Student: The target is a recombinase from Mycobacteroides: MTTVTYTRAAQSSSKEIAGQQALCRDLCQRRGWEIATEYVDNGYGAFAHRPAFEAMVKAIESGQIQRVVIDAAYRISRSLADMNVFLDLTETHGVEVAIAQQALNAR

The starting nanobody, numbered sequentially, is: EVQLVESGGGLVQAGGSLGLSCSASGLTFSLALFGWYRQAPGKQREFVARINAEGSTMYADTVKGRFTISRDNAKNTVYLQMNSLKPEDTAVYYCSSLDDNIRLYWGQGTLVTVSS

Predicted structure:
Amino acid sequence: MTTVTYTRAAQSSSKEIAGQQALCRDLCQRRGWEIATEYVDNGYGAFAHRPAFEAMVKAIESGQIQRVVIDAAYRISRSLADMNVFLDLTETHGVEVAIAQQALNAR
Amino acid sequence: EVQLVESGGGLVQAGGSLGLSCSASGLTFSLALFGWYRQAPGKQREFVARINAEGSTMYADTVKGRFTISRDNAKNTVYLQMNSLKPEDTAVYYCSSLDDNIRLYWGQGTLVTVSS
Repeated sequence: MTTVTYTRAAQSSSKEIAGQQALCRDLCQRRGWEIATEYVDNGYGAFAHRPAFEAMVKAIESGQIQRVVIDAAYRISRSLADMNVFLDLTETHGVEVAIAQQALNAR
Repeated sequence: EVQLVESGGGLVQAGGSLGLSCSASGLTFSLALFGWYRQAPGKQREFVARINAEGSTMYADTVKGRFTISRDNAKNTVYLQMNSLKPEDTAVYYCSSLDDNIRLYWGQGTLVTVSS
């Protein structure tokens, strides 16, 4: 199964991106998931045109991705309508969305 | 504090029906997105159904035509009506929600067992 991560900081911040990546990588390591690609949108708000997010969406649509790891749901969007569109996409293509903060606090 | 509480799980014969409920509190129900997921023993949690604030629905291919998700904003409750149940539907069923701040919440789950 091909696993990718997505990280995003609204204002450019290497520290914020590294923090998100650390959470995603930790979950992947604990689950034995090998990360194929780390998609990064550093300096892009939730409503901006986000090049890495768009590249990830295209890879999902082409069947190249089976799992997406993020630290929190709002990294994808701060709009429920846009989240629903993203979830429809991932569910149509059989892509698991794993949230690192949720995995640490589930149970 | 957001709470999602599932109910209605139990033992049912194959071909039977079962209705699940999810009572939600601590969020703005009418604006939230709700879903049902299930996890069979030794398997990954899988998507079952989702309903958005406008009432639009989506279903996993494995349950289309057999399961119906609905919501009642007056009762702050989401439902999953399961018909034509199969042993493969045996799982713990979880209610989930994304609130209007895009925070994800999970219920504790309710067990559904379908015997042949």

Every structure and outcome discussed here is a computational prediction, not a measurement.

What does L98W+L104Q do?

Tutor: It is expected to help. In the binder's CDR3, L98 touched only the target's M83, whereas tryptophan also reaches A73, L87 and I99, plausibly covering that hydrophobic patch better. Binder position 104 trades contact with target I99 for a backbone hydrogen bond to target Q102, while binder I102 loses target Y74. Credit can't be divided, but both mutations carry forward.

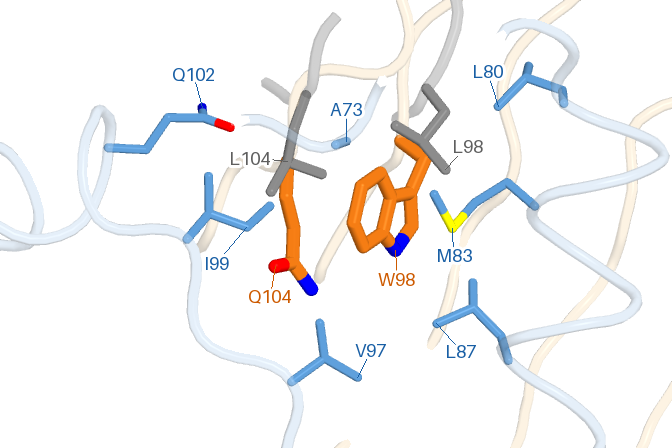
L98W+L104Q beside target M83, L87, I99 and Q102, with old side chains gray, new ones orange and target residues blue. The close-ups each come from a single predicted structure, whose polar contacts are dashed; only those that persist from model to model count as bonds in the text.

Student: Building on that, what about L33I+R50G+I102L?

Tutor: This mutant is far less likely to bind, by the model, and has no reliable pose. L33, in CDR1, rested against the target's L80 and N84. R50, in CDR2, hydrogen-bonded to target N84 and formed salt bridges with D88 and E91. Glycine can do neither, a plausible cause.

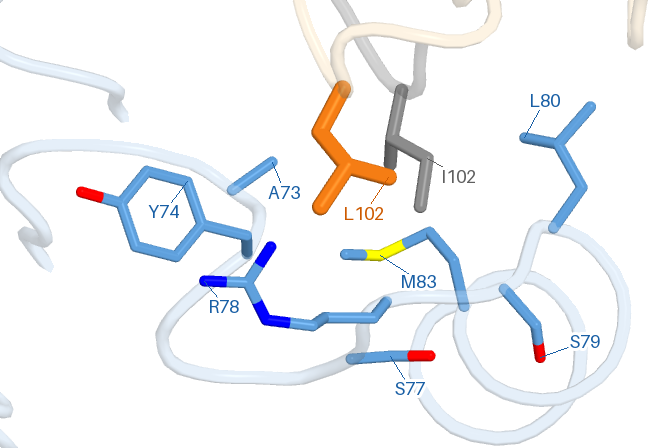
I102L near target A73, L80 and M83, overlaid on the earlier pose.

Student: And W98L+I102F?

Tutor: That is predicted to destabilize the complex greatly, leaving its geometry uncertain. Leucine gives up tryptophan's reach, and phenylalanine may fit poorly where I102 nestled among the target's A73, R78, S79, L80 and M83.

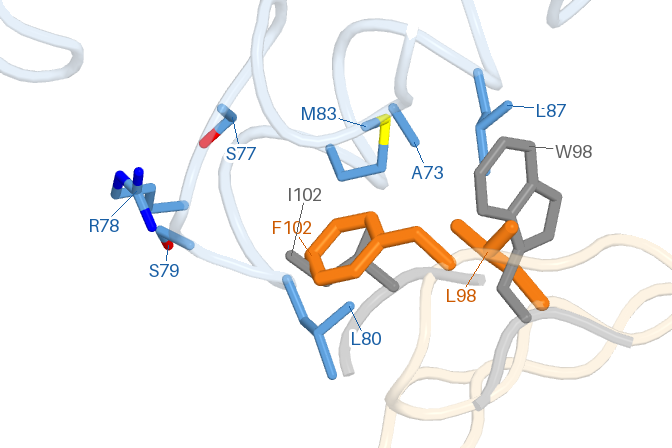
I102F+W98L near target A73, L80, M83 and L87.

Student: How does L33W+R50Q fare?

Tutor: It is expected to reduce affinity sharply, and no dependable pose emerges. Glutamine can hydrogen-bond but has no charge to offer the target's D88 and E91. The added bulk at binder position 33 could also contribute.

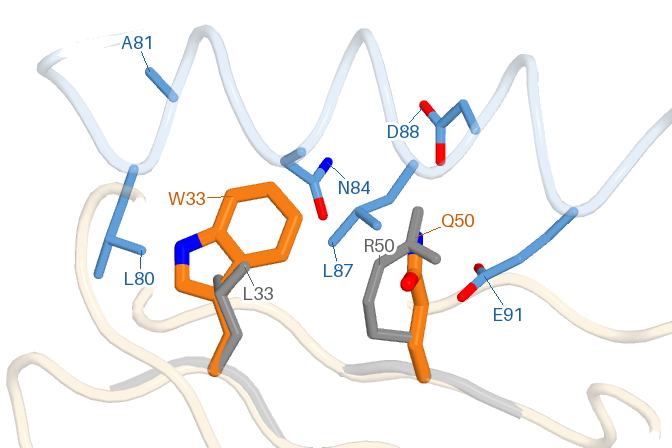
R50Q+L33W near target N84, D88 and E91, overlaid on the earlier pose.

Student: What happens with R50L+W98M?

Tutor: The pair is expected to hurt badly, and the model cannot place the binder. Leucine would face the target's acids with an uncharged side chain, while methionine lacks the broad ring that lay against target M83 and L87.

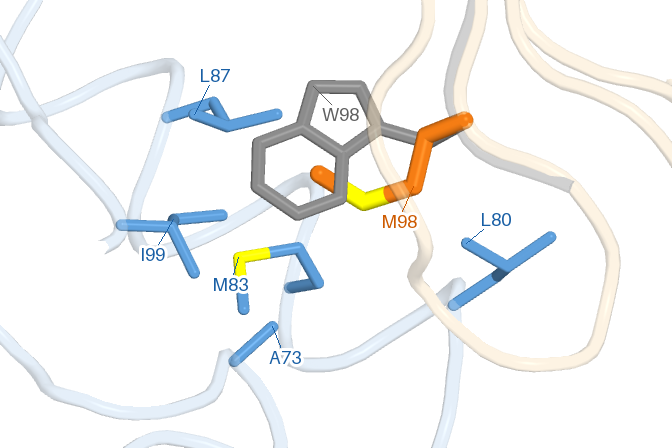
W98M near target M83, L87 and I99, overlaid on the earlier pose.

Student: What about R50K+D99G?

Tutor: By the model, binding is much less likely, with no settled pose. Lysine keeps the charge, and the binder's D99 only grazed target L80, so contacts explain little. Glycine might loosen CDR3.

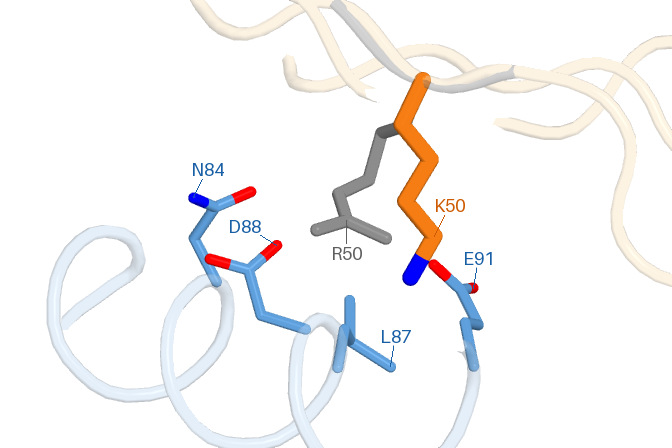
R50K near target N84, D88 and E91, overlaid on the earlier pose.

Student: And W98F+I102W+Q104L?

Tutor: These CDR3 mutations are predicted to destabilize the complex, and the pose is unreliable. Tryptophan may crowd the target's R78 to L80 stretch, although the smaller ring at 98 or the leucine at 104 could matter too.

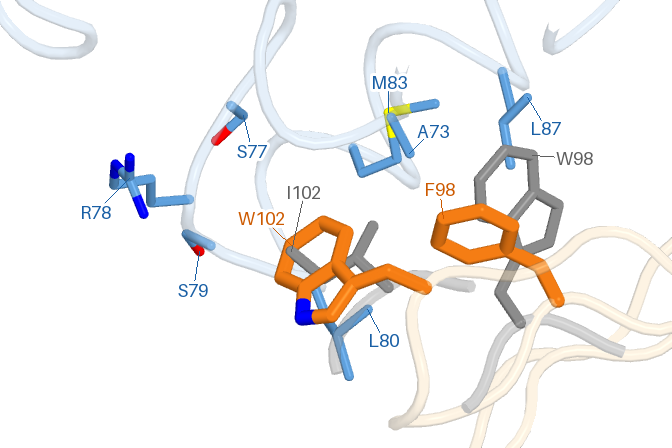
I102W+W98F near target R78, L80, M83 and L87.

Student: What does R50N+I102W give?

Tutor: A steep drop in affinity is expected, with no trustworthy pose. Asparagine is short and neutral, ill suited to replacing arginine's salt bridges, and binder position 102 again carries a bulky ring.

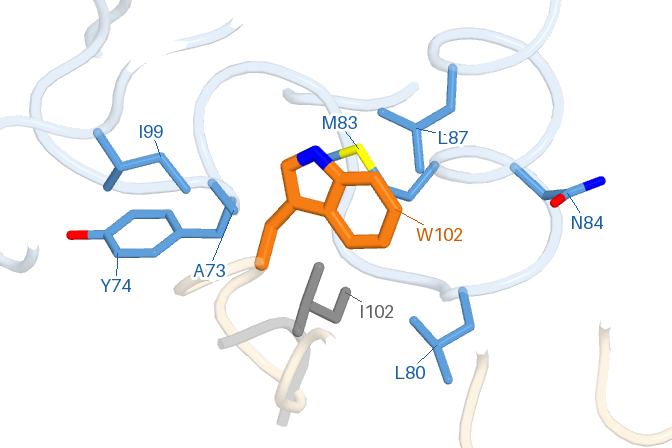
I102W near target A73, Y74 and M83, overlaid on the earlier pose.

Student: How about D99L+D100E+R103F?

Tutor: This is expected to hurt severely, leaving the binder's placement unclear. Its aspartates merely brushed target L80, and R103 leaned on target Q102. Such modest contacts hardly explain the result; CDR3's shape may be disturbed.

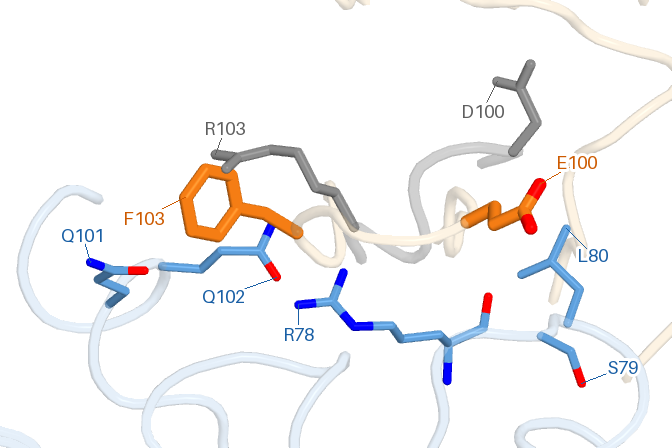
R103F+D100E near target L80 and Q102.

Student: And D100F+I102F?

Tutor: The complex is predicted to be strongly destabilized, without a convincing pose. D100 made little contact, so suspicion falls on an aromatic ring replacing the well-packed I102, though neither mutation is tested alone.

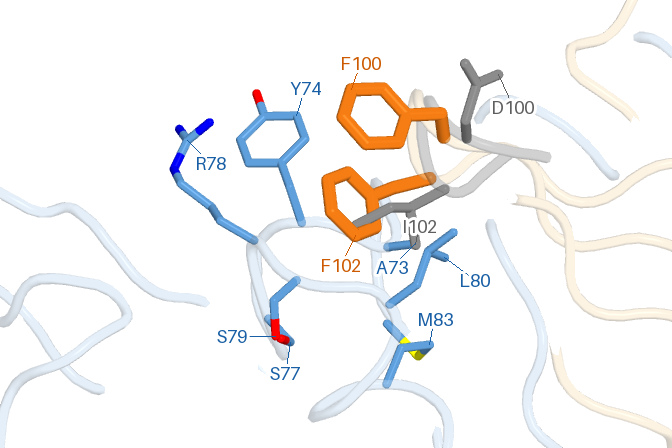
I102F+D100F near target R78, S79 and L80.

Student: What about L33W+N52T+I102L?

Tutor: It is expected to reduce affinity. W33 adds contacts with the target's A81 and L87, while CDR2 position 52 loses its faint touch on N84. L102 gains target Y74 but lets go of A73 and M83, perhaps outweighing the extra packing.

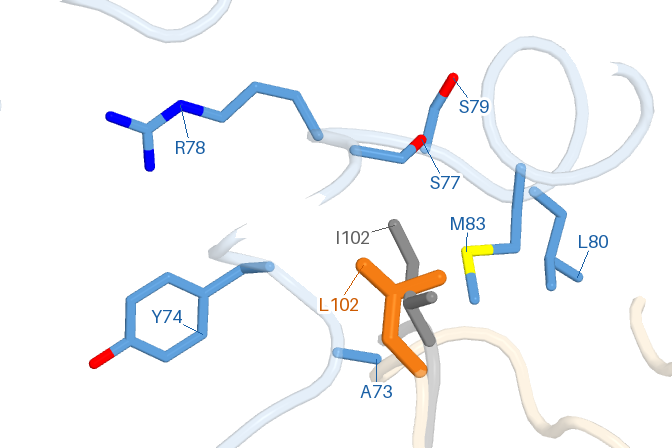
I102L near target A73, Y74, L80 and M83.

Student: How does R50W+W98Y do?

Tutor: The model makes it far less likely to bind and finds no clear pose. Tryptophan cannot form salt bridges with the target's D88 and E91, and tyrosine brings a hydroxyl to a hydrophobic patch.

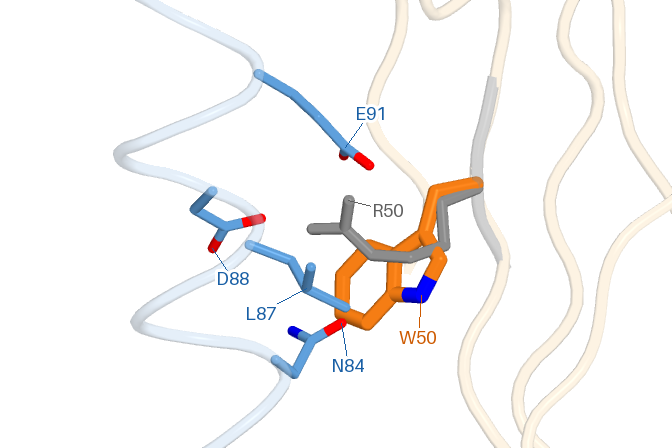
R50W near target N84, D88 and E91, overlaid on the earlier pose.

Student: And R50K+M58K?

Tutor: This pair is expected to enhance affinity greatly, and becomes the best design so far. K50 keeps the hydrogen bond to target N84 and the salt bridges with D88 and E91. Also in CDR2, M58 simply lay against target D88, E91 and T92; K58 hydrogen-bonds to T92 and the D88 backbone. Extra positive charge probably suits this acidic helix, although binder Y37 loses its hydrogen bond to E91. Since lysine at 50 is tolerated here, D99G looks the likelier culprit earlier.

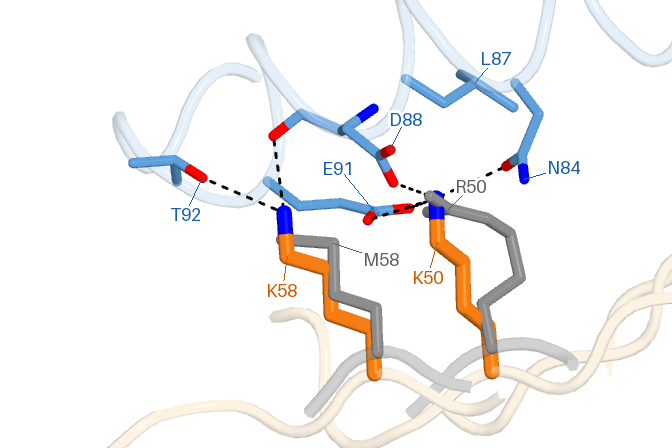
R50K+M58K beside target N84, D88, E91 and T92.

Student: From there, what does A32F+R103L+Y105Q do?

Tutor: It is predicted to destabilize the complex severely, and no firm pose remains. A32, in CDR1, had no consistent target contact. In CDR3, R103 rested on target Q102 and Y105 skimmed it. These contacts leave the size of the loss unexplained.

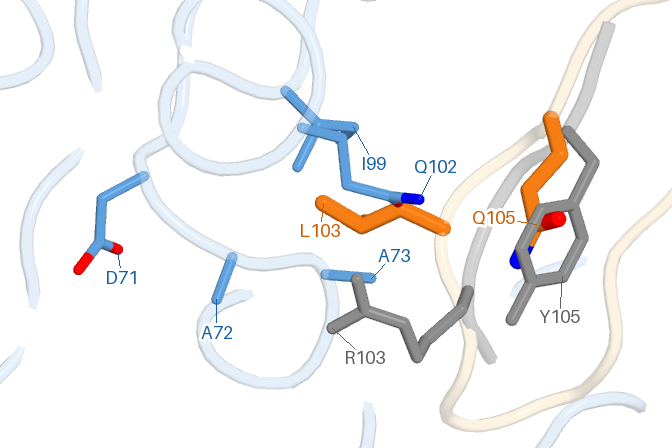
R103L+Y105Q near target I99 and Q102, overlaid on the earlier pose.

Student: What about D99E+R103S?

Tutor: That is expected to hurt a great deal, with the pose unresolved. Glutamate keeps the charge near target L80, while serine is probably too short to pack on target Q102. Either might also reshape CDR3.

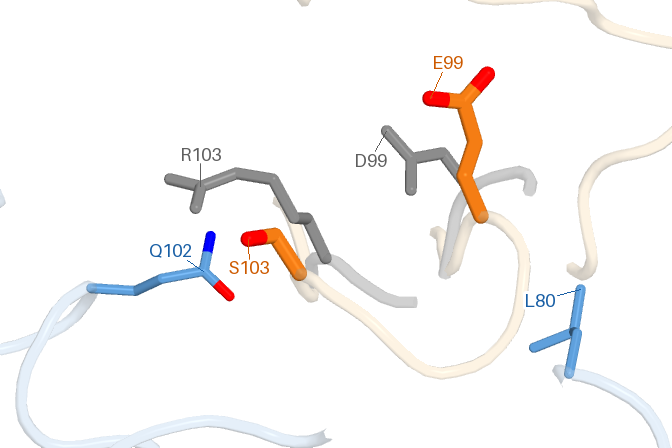
R103S+D99E near target L80 and Q102, overlaid on the earlier pose.

Student: And L33D+R103L?

Tutor: Much weaker affinity is expected, and the model settles on no pose. Aspartate would put a charge against the target's hydrophobic L80, and the binder again gives up the arginine beside target Q102.

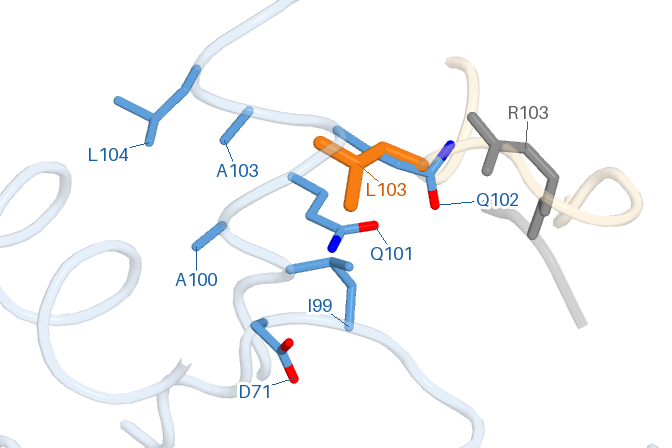
R103L near target Q101, Q102 and A103, overlaid on the earlier pose.

Student: What happens with W98F+D100E+I102Q?

Tutor: It is predicted to stabilize the complex, so these mutations are kept. F98 loses target A73 but holds L80, M83, L87 and I99, while E100 just grazes L80. The binder's new Q102 gives up target R78, L80 and M83, stays against A73 and S79, and hydrogen-bonds to S77, suggesting that this loop welcomes a polar partner. In the framework, R45 gains a salt bridge with target E96, and Y94 meets target L104. W98F and D100E each appeared in poorer mutants, so context seems to matter.

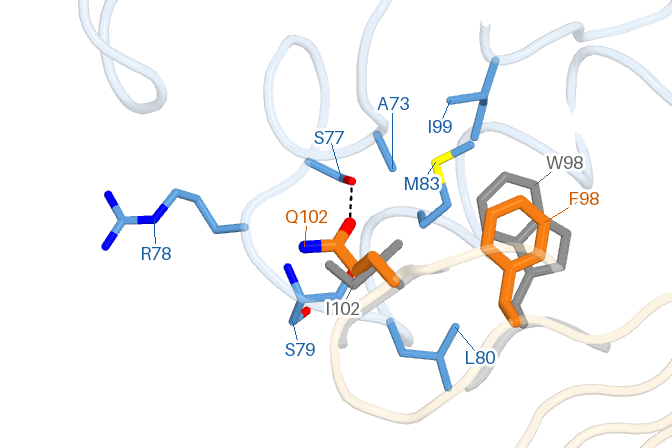
I102Q+W98F beside target S77, S79, L80 and M83.

Student: Which design is best overall?

Tutor: That one, which is far more likely to bind than the start, by the model, and has a confidently predicted interface. It carries R50K+M58K+L98F+D100E+I102Q+L104Q: EVQLVESGGGLVQAGGSLGLSCSASGLTFSLALFGWYRQAPGKQREFVAKINAEGSTKYADTVKGRFTISRDNAKNTVYLQMNSLKPEDTAVYYCSSFDENQRQYWGQGTLVTVSS

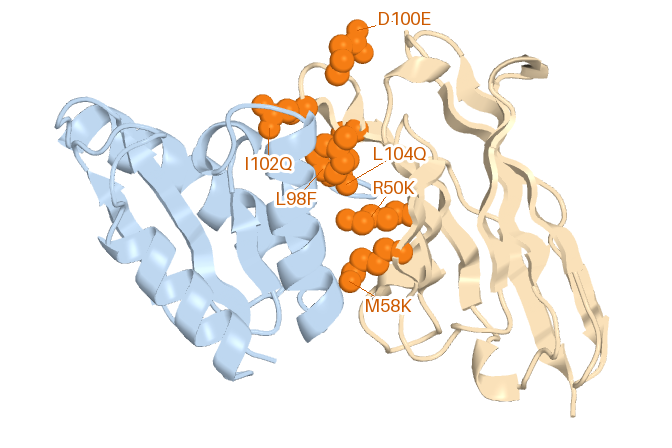
The final complex, with the target pale blue, the binder pale orange and side chains that differ from the start as orange spheres.

Student: So what does this target want from a binder?

Tutor: The predictions favor positive and hydrogen-bonding side chains along the target helix bearing N84, D88, E91 and T92, with lysines at binder positions 50 and 58. They favor phenylalanine or tryptophan at 98, covering target L80, M83, L87 and I99, with L33 alongside. At binder position 102, glutamine or isoleucine suits the target's S77 to S79 loop. Binder Q104 and W106 hold target Q102 through backbone hydrogen bonds, while R45 and F47 engage target E96 and E91.

They disfavor an uncharged residue at binder position 50, an aromatic at 102, and replacing L33, D99 or R103. Each of those changes came with other mutations, so these warnings are inferences from recurring patterns.